Mutating an antibody Fv against a cysteine methyltransferase

The target, a cysteine methyltransferase from Actinomycetes or possibly one domain of it: MFDAVERIPAGRVSTYGAVGRLVGVGPRRVARALSRGGAAVPWYRVVRADGTAAEPVRARQLELLAGEGVPVRGSRVDLAAVGWP

The starting Fv: VH: EVQLQESGPSLVKPSQTLSLTCSVTGDSIRNGASSWIRKFPGNKLEYMGYIDIRGSTNYHPSLKSRISITRDTSKNQYYLQLNSVTTEDTATYYCARAVVFYWGQGTSVTVSS VL: DIVLTQSPATLSVTPGDSVSLSCRASQSIRSNLHWYQQKSHESPRLLIKYASTLESGIPSRFSGSGSGTDFTLSINSVETEDFGMYFCQQNYQRPITFGGGTKLEIK

This is the structural model for those sequences.
Amino acid sequence: MFDAVERIPAGRVSTYGAVGRLVGVGPRRVARALSRGGAAVPWYRVVRADGTAAEPVRARQLELLAGEGVPVRGSRVDLAAVGWP
Amino acid sequence: EVQLQESGPSLVKPSQTLSLTCSVTGDSIRNGASSWIRKFPGNKLEYMGYIDIRGSTNYHPSLKSRISITRDTSKNQYYLQLNSVTTEDTATYYCARAVVFYWGQGTSVTVSS
Amino acid sequence: DIVLTQSPATLSVTPGDSVSLSCRASQSIRSNLHWYQQKSHESPRLLIKYASTLESGIPSRFSGSGSGTDFTLSINSVETEDFGMYFCQQNYQRPITFGGGTKLEIK
């Protein structure tokens, strides 16, 4: 799971569901793994399916994504533009 | 306003290491990805790699064996080292932010005996 | 690697002309294509991001279109300050690559 998240390029964004499909687990299991041990990987490049950042880190996550050139509108990432894979 | 300024030698001898510094003002390098890009004679651009907010790097595969990108967050600077240079490394070197979107002034480097 | 092919290599025009610059990708990159301008002795400046989004501060005479493999940068009524090099760039997959450039020059 962490290896798949590490492969997300800077400037691109994945979802918990998309990461889960790559590694054969559900989105809640991905979210739990990242919340518990994700600090060493680019956890901020993973958002919810609707493009929103997970609380409580929403403001910081969106700031980091903007610092990688990711378009953010209304606190949502434009997954059509930057969705990975 | 964010500003990027490259600095380092303009002439490097073959087989030596090219070392460049990017000084960033107006924003912290902790807030986004920091990159090096070069432009060869003849207008060919090559994305060399980045260092992200975690300090994790990603390099162009053709450079992976001889490139190093590092940073000093206390100085708000990041660095390029390119080992074992040849005349083919003669280029203008740019630092860039937001991965690739916002470019510094550029510094011309010639590799020659 | 994803190859971006820009055409024409050089485009000679008179101020006031409208022009289109082409960028073709070797495979679909959806809309993950960006356009830059570089004038003589200057650094590249971002014009268009994600195929069609005009960067803040860029004149509205610049526009971008396309998706998949075929992309166009359009300049409506070229002004004298527009002469220089234009590059396209993708971040759809690693490594990030650039097109070979189009030189826009005065006729």
């Amino acid at each position: 799971m962490f290896d798949a998240v590490e492969r997300i390029p800077a400037g691109r964004v994945s979802t918990y569901g998309a990461v889960g499909r790559l590694v054969g687990v559900g989105p809640r299991r991905v979210a739990r793994a990242l919340s518990r041990g994700g600090a060493a990987v680019p956890w901020y490049r993973v958002v919810r399916a609707d493009g929103t950042a997970a609380e409580p880190v929403r403001a910081r996550q969106l700031e980091l994504l903007a610092g990688e050139g990711v378009p953010v509108r209304g606190s949502r990432v434009d997954l059509a533009a930057v969705g990975w894979p | 306003e964010v500003q990027l300024q490259e600095s380092g030698p303009s002439l490097v001898k073959p087989s030596q290491t090219l070392s460049l510094t990017c000084s960033v003002t107006g924003d912290s390098i902790r807030n986004g990805a920091s990159s090096w890009i070069r432009k060869f004679p003849g207008n060919k651009l090559e994305y060399m790699g980045y260092i992200d907010i975690r300090g994790s790097t990603n390099y162009h595969p053709s450079l992976k064996s001889r490139i190093s990108i590092t940073r000093d967050t206390s100085k708000n600077q990041y660095y390029l080292q390119l080992n074992s240079v040849t005349t083919e490394d003669t280029a203008t070197y740019y630092c860039a932010r937001a991965v690739v979107f916002y470019w510094g002034q550029g510094t011309s480097v010639t590799v020659s005996s | 690697d994803i190859v971006l092919t820009q055409s024409p290599a050089t485009l000679s025009v008179t101020p006031g002309d409208s022009v289109s610059l082409s960028c073709r990708a070797s495979q679909s990159i959806r809309s993950n294509l960006h356009w830059y301008q570089q004038k003589s002795h200057e650094s590249p400046r971002l014009l268009i991001k994600y195929a069609s989004t005009l960067e803040s501060g860029i004149p509205s005479r610049f526009s971008g279109s396309g998706s998949g493999t075929d992309f166009t940068l359009s300049i409506n009524s070229v002004e004298t300050e527009d002469f220089g090099m234009y590059f396209c760039q993708q971040n759809y997959q690693r490594p990030i690559t650039f097109g070979g450039g189009t030189k826009l020059e005065i006729k």

The target's site combines loops (Ile8 to Arg12, Ala39 to Arg45, Gly69 to Pro71, Gly83 and Pro85) with helical residues such as Glu6, Arg60, Glu63, Leu64, Gly67, Glu68, Ala81 and Val82. Binder residues are marked VH or VL, and unmarked residues belong to the target. Numbering runs sequentially along each chain. All structures and binding changes here are computed, and none is confirmed by measurement. Each variant is made from the best design so far, initially the starting Fv, and compared with it.

1. If VH Val99Tyr is introduced, does predicted binding go down? Yes, it drops. The valine in CDR-H3 rests against Ala10 and Glu68. Tyrosine keeps these contacts and reaches Gly11, but VH Tyr50 loses its hydrogen bond to the Ala10 backbone. The larger ring may crowd a spot that the two binder residues share.

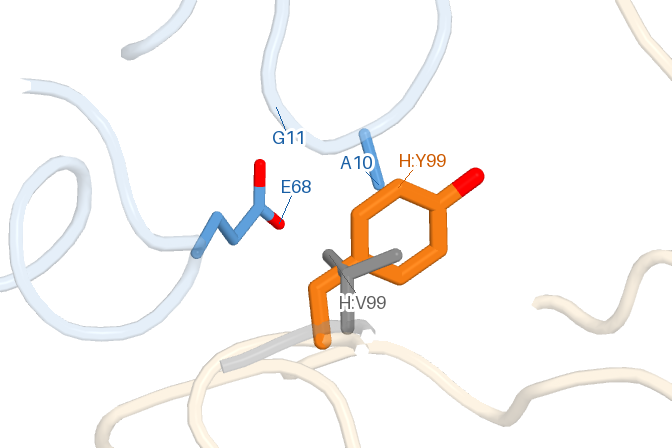
VH Val99Tyr beside Ala10, Gly11 and Glu68, with the old side chain gray, the new one orange and target residues blue. Each close-up shows one of several predicted models, with close polar atoms joined by dashes; the description keeps to bonds found in a majority of the models.

2. Is the variant with VH Tyr50Phe and VL Tyr50His a predicted improvement over the best design so far? No, it is a large step backward, with no reliable binding pose. VH Tyr50 in CDR-H2 hydrogen-bonds to the Ala10 backbone, and phenylalanine lacks its hydroxyl. VL Tyr50 in CDR-L2 bonds to the Gly69 backbone and covers Pro71, Ala81 and Val82, a nonpolar patch that the smaller, more polar histidine may suit less well. Either mutation could be responsible.

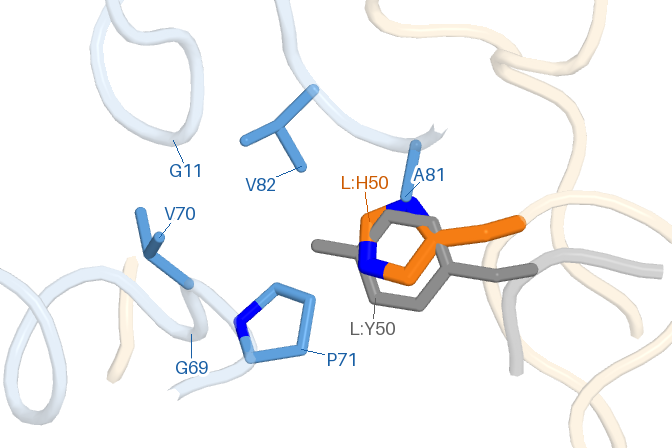
VL Tyr50His with Gly69, Pro71, Ala81 and Val82.

3. How is predicted binding affected by VH Gly32Trp? Very negatively. This CDR-H1 glycine only grazes Gly67, and with tryptophan the Fv cannot be placed with confidence. Next door, VH Ala33 makes a backbone-to-backbone hydrogen bond with Gly67, so the chains may run too close here to admit a bulky ring.

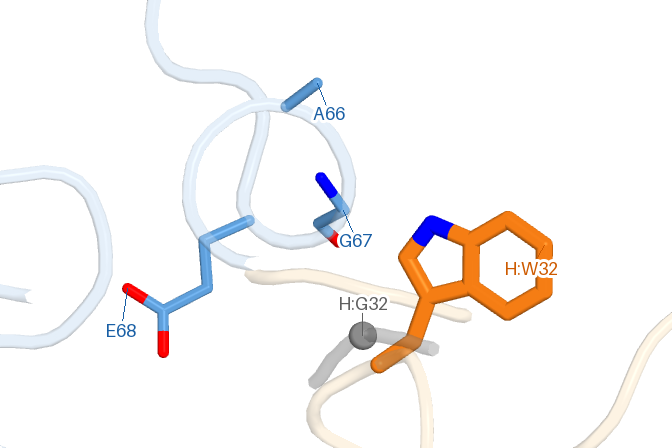
VH Gly32Trp beside Ala66, Gly67 and Glu68.

4. Is there any predicted binding penalty from VH Asp52Glu with VH Val99Ser? Yes, a heavy one, and the pose becomes uncertain. The CDR-H2 aspartate forms a salt bridge with Arg45 while lying near the like-charged Glu68, so a longer acid might upset that balance. Serine also gives up valine's nonpolar contact with Ala10. The two effects cannot be separated.

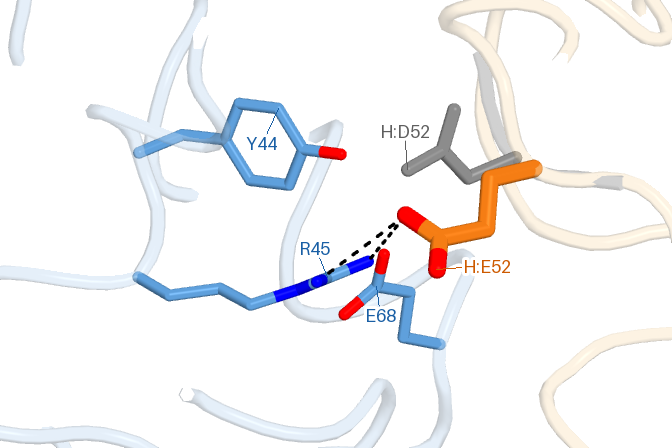
VH Asp52Glu with Tyr44, Arg45 and Glu68.

5. If VH Asn31Ser and VL Tyr50Val go in together, does predicted binding fall? Yes, sharply, and no dependable complex emerges. The CDR-H1 asparagine hydrogen-bonds to Arg60, which serine may be too short to reach. Valine has neither the tyrosine's hydroxyl for the Gly69 backbone nor its broad face for Pro71, Ala81 and Val82. As in variant 2, replacing VL Tyr50 accompanies a large loss, though again alongside another mutation.

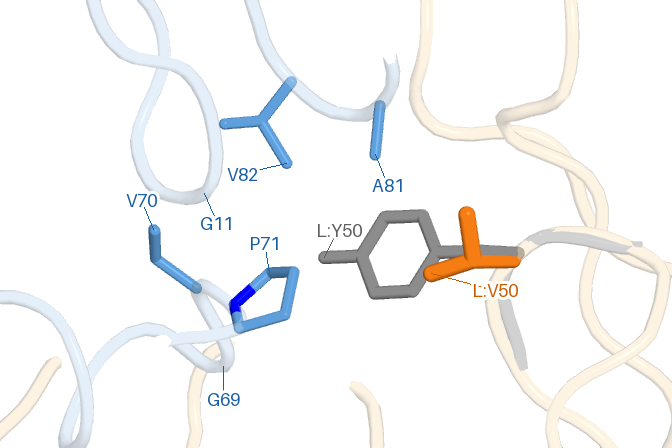
VL Tyr50Val, laid onto the earlier design's pose, with Gly69, Pro71, Ala81 and Val82.

6. Does VH Val99Pro improve on the best design so far in predicted binding? No, it is far worse, and the placement is unreliable. Proline is nonpolar like valine, but it restricts the backbone and removes an amide hydrogen. It may distort the CDR-H3 loop that meets Ala10 and Glu68.

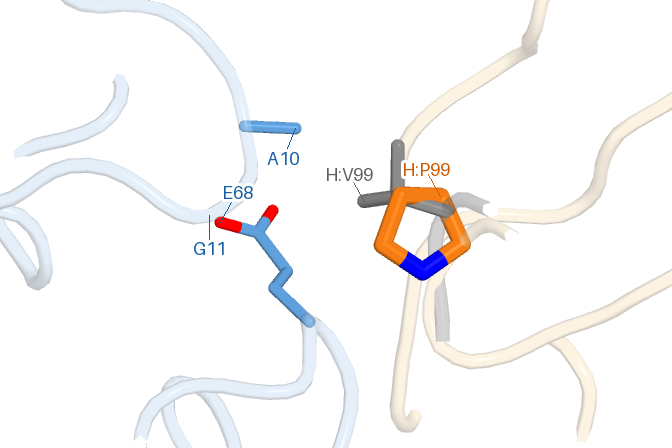
VH Val99Pro near Ala10, Gly11 and Glu68.

7. How does VL Tyr92Gln affect predicted binding? Negatively. This CDR-L3 residue hydrogen-bonds to Arg12 through its own backbone, and glutamine preserves that bond. However, the neighboring VL Asn91 loses its bond to the Ala10 backbone, which suggests that the ring helps hold the loop in position.

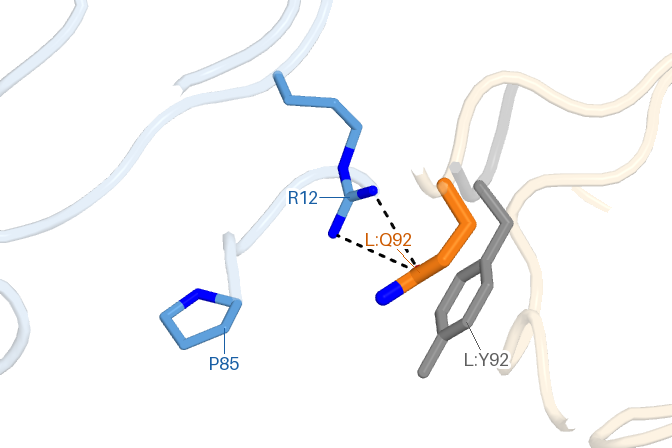
VL Tyr92Gln with Arg12 and Pro85.

8. Is a binding penalty expected from VH Arg54Trp? Yes, a large one, with no trustworthy pose. The CDR-H2 arginine forms a salt bridge with Glu6, hydrogen-bonds to the Ala40 backbone and lies along Val41 and Pro42. Tryptophan removes a like charge near Arg45, but it probably cannot replace the reach and polar bonds of a flexible arginine.

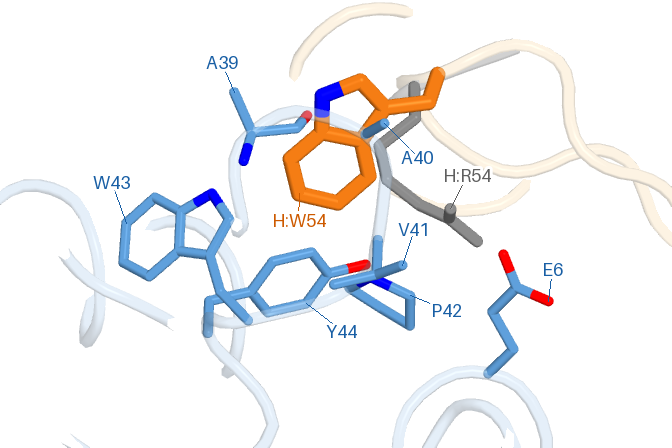
VH Arg54Trp with Glu6 and the stretch from Ala39 to Tyr44.

9. With VL Tyr92Glu, does predicted binding go down? Yes, steeply. An acid might seem a natural partner for Arg12, yet the model finds no convincing pose. The original bond to Arg12 comes from the backbone and needs no charge. As with glutamine, losing the ring may unsettle CDR-L3, though no contacts are available to explain why glutamate fares worse.

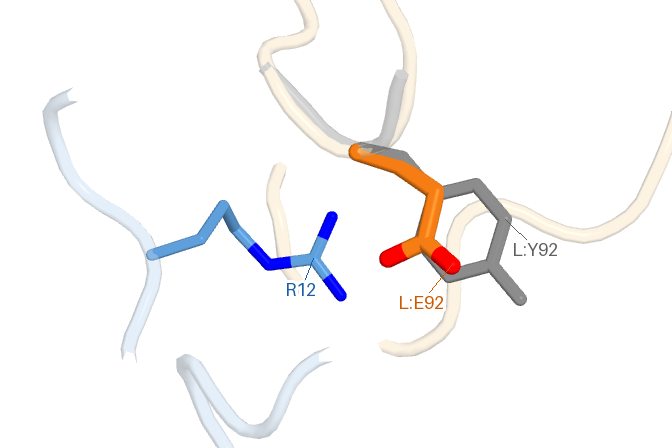
VL Tyr92Glu, laid onto the earlier design's pose, beside Arg12.

10. Is the variant with VH Asn31Arg and VH Ala98Asn a predicted improvement? Yes, and it becomes the best design so far. VH Arg31 gives up the hydrogen bond to Arg60 and only brushes Glu63, Leu64 and Gly67. In CDR-H3, where alanine made only faint contact, asparagine bonds to the Ala66 backbone and sits against Gly67. VH Arg54 also gains contact with Tyr44. The new contacts may help, but neither mutation can be credited alone.

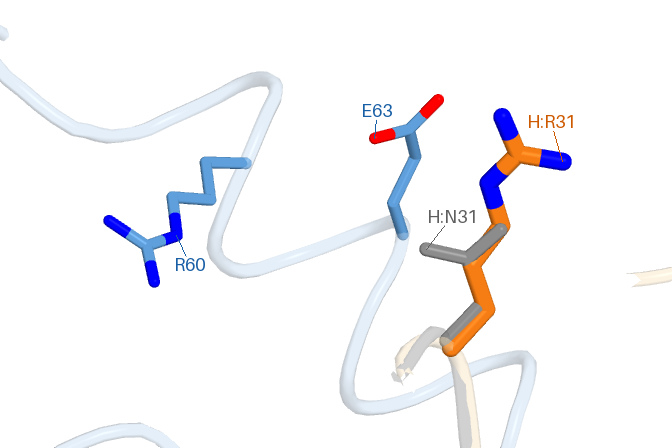
VH Asn31Arg with Arg60 and Glu63.

11. How is predicted binding affected by VH Asn98Ala with VH Val99Leu? Positively, making this the best design so far, with VH Arg31 and VH Leu99 carried forward. Restoring alanine removes the bond to Ala66, so that bond is evidently dispensable. Leucine lies against Ala10 but loses valine's contact with Glu68. It may fit the nonpolar spot better, although the contacts do not explain the gain and the reversion could contribute.

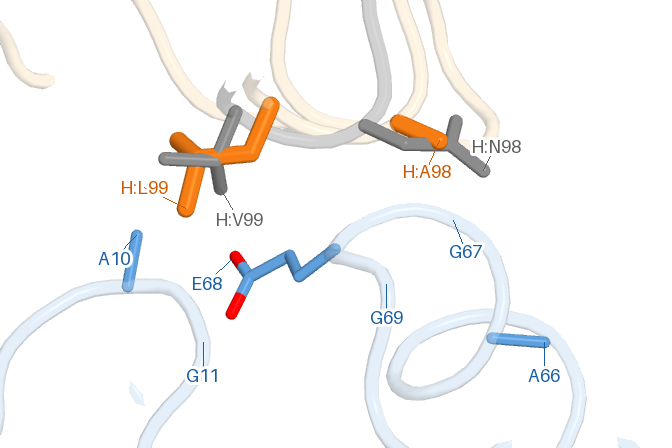
VH Val99Leu and VH Asn98Ala with Ala10, Gly11 and Ala66 to Gly69.

12. Is there any predicted penalty from VH Ala33Ile with VH Ile53Gly? Yes, a large one. The new CDR-H1 isoleucine keeps the backbone bond to Gly67 and adds contact with Ala10 and Glu68, while glycine in CDR-H2 gives up the packing against Tyr44 and Leu64. VH Tyr50 loses its bond to Ala10, and VH Arg31 comes near the like-charged Arg60. This variant alone cannot show which mutation does the damage.

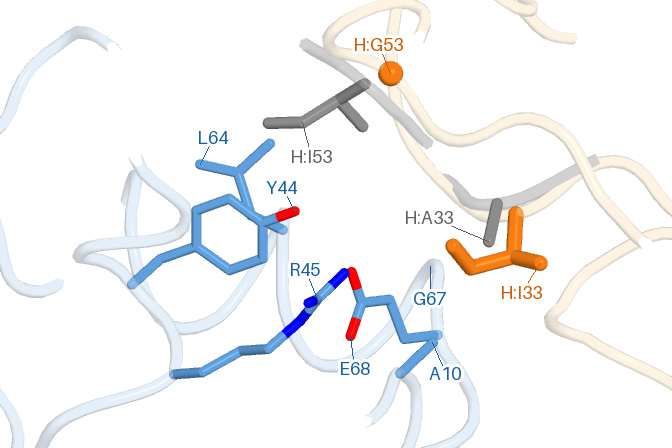
VH Ala33Ile and VH Ile53Gly with Ala10, Tyr44, Leu64, Gly67 and Glu68.

13. If VH Leu99Tyr and VL Arg94Tyr are introduced, does predicted binding drop? Yes, a long way. VH Tyr99 touches Ala10, Gly11 and Glu68 and even bonds to the Ala10 backbone. In CDR-L3, VL Tyr94 loses arginine's contact with Pro9 and finds no lasting replacement. Both may contribute, since tyrosine at VH 99 was also unfavorable in variant 1 despite touching more of the target.

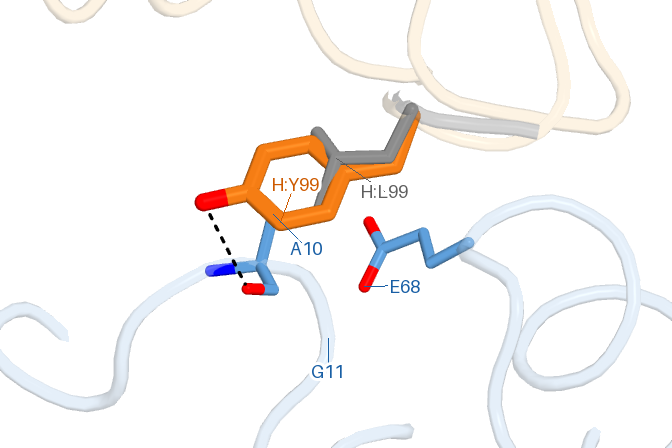
VH Leu99Tyr beside Ala10, Gly11 and Glu68.

14. Is VL Gln93Asn a predicted improvement over the best design so far? No, it is about on par and is not carried forward. Both amides merely skim Arg12, so shortening this CDR-L3 side chain appears to change little.

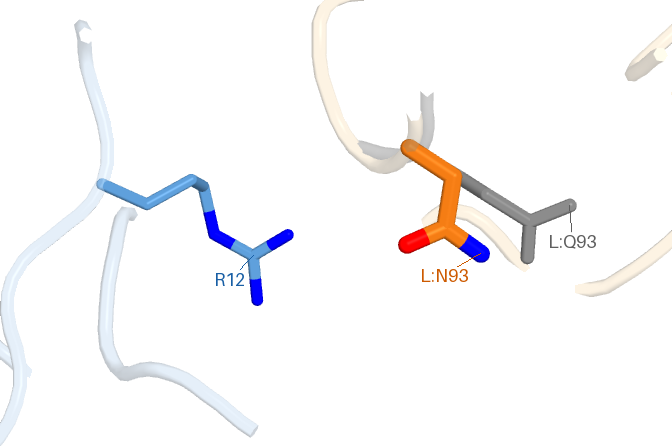
VL Gln93Asn beside Arg12.

15. What does VH Asp52Trp do to predicted binding? It weakens it greatly, leaving the pose in doubt. Tryptophan cannot form the salt bridge with Arg45 and demands much more room. Together with variant 4, this suggests that a short acid suits the position, even with Glu68 nearby.

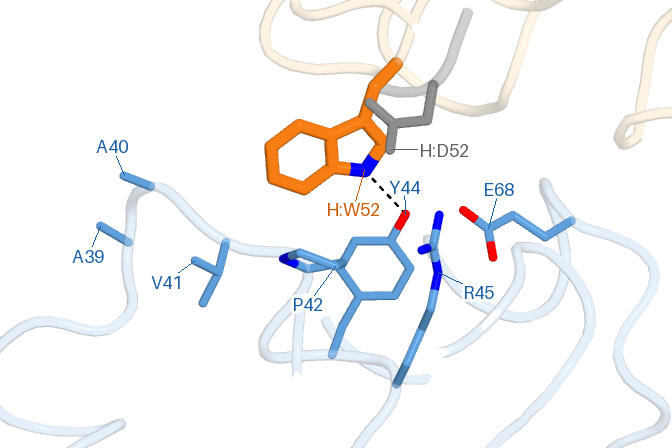
VH Asp52Trp with Tyr44, Arg45, Glu68 and Ala39 to Pro42.

16. Is there any predicted penalty from VH Ile53Gly alone? None; it is a bonus, and this becomes the best design so far. Isoleucine's packing against Tyr44 and Leu64 gives way to faint contact with Arg60 and Leu64, and the surrounding bonds rearrange. VH Asp52 gains a hydrogen bond to Tyr44, VH Tyr50 switches from the Ala10 backbone to Arg45, and the backbone of VH Arg30 bonds to Arg60. VH Arg54 lets go of Glu6 and Ala40. Removing the side chain may let CDR-H2 settle differently. The result also points to VH Ala33Ile as the liability in variant 12, at least alongside this glycine.

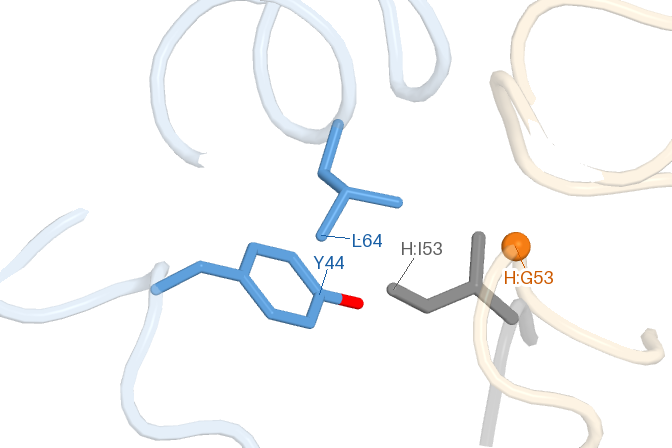
VH Ile53Gly with Tyr44 and Leu64.

17. If VH Gly53Gln and VL Gln93Tyr are introduced, does predicted binding go down? Yes, it drops. Glutamine hydrogen-bonds to Tyr44 and the Leu64 backbone and touches Glu68, while VL Tyr93 has no consistent target contact. The bonds gained in variant 16 disappear, and the earlier ones to Ala10, Glu6 and Ala40 return. A side chain at VH 53 seems to favor the older arrangement, though the VL mutation may share in the loss.

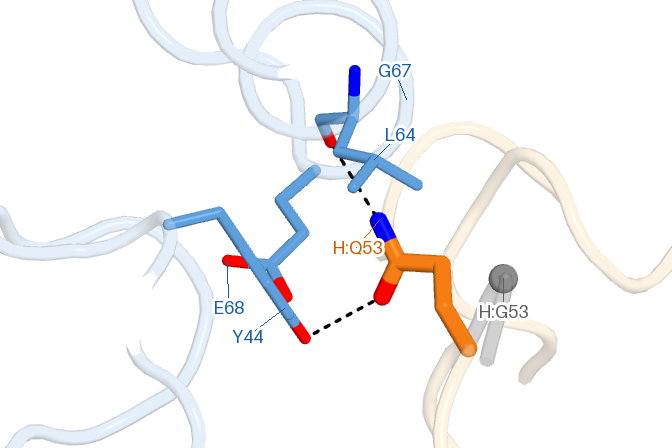
VH Gly53Gln with Tyr44, Leu64, Gly67 and Glu68.

The best design overall is variant 16, which carries VH Asn31Arg, VH Ile53Gly and VH Val99Leu. It is predicted to bind far better than the starting Fv, with a confidently modelled interface.

Its sequence: VH: EVQLQESGPSLVKPSQTLSLTCSVTGDSIRRGASSWIRKFPGNKLEYMGYIDGRGSTNYHPSLKSRISITRDTSKNQYYLQLNSVTTEDTATYYCARALVFYWGQGTSVTVSS VL: DIVLTQSPATLSVTPGDSVSLSCRASQSIRSNLHWYQQKSHESPRLLIKYASTLESGIPSRFSGSGSGTDFTLSINSVETEDFGMYFCQQNYQRPITFGGGTKLEIK

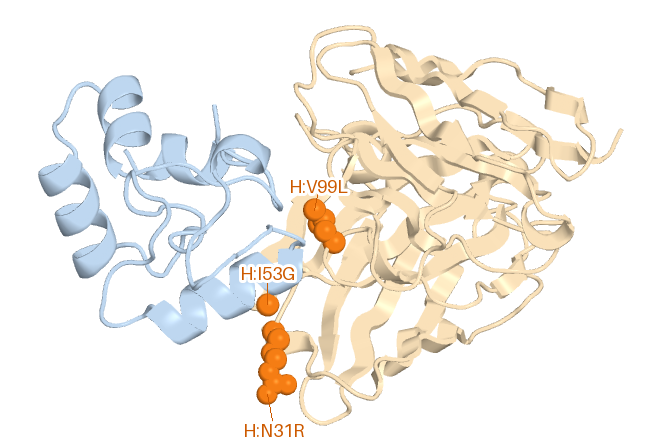
The final complex, with the target pale blue, the binder pale orange and side chains that differ from the start as orange spheres.

Around Tyr44 and Arg45, the predictions favor a short acid at VH 52, tyrosine at VH 50 and glycine at VH 53. They also favor a long, flexible arginine at VH 54, which in the final model lies against Tyr44 and Leu64 and bonds to the Ala39 and Val41 backbones. At Ala10 and Glu68, they favor a medium aliphatic side chain at VH 99. Near Gly67, VH Gly32 and VH Ala33 are best kept small. VH Arg31 ends up in a salt bridge with Glu63, although its contribution is never isolated.

On the light chain, the predictions favor tyrosine at VL 92 beside Arg12 and, on evidence from paired mutations only, VL Tyr50 over Pro71, Ala81 and Val82 and VL Arg94 at Pro9. VL Asn91 and VL Arg30 supply hydrogen bonds to the target's backbone but are untested, and VL 93 accepts either amide.

The predictions argue against tryptophan at VH 32, 52 or 54, tyrosine or proline at VH 99, and glutamine or glutamate at VL 92. They also warn against judging a mutation by its own new contacts, because on this target the bonds its neighbors gain or lose can be the better guide.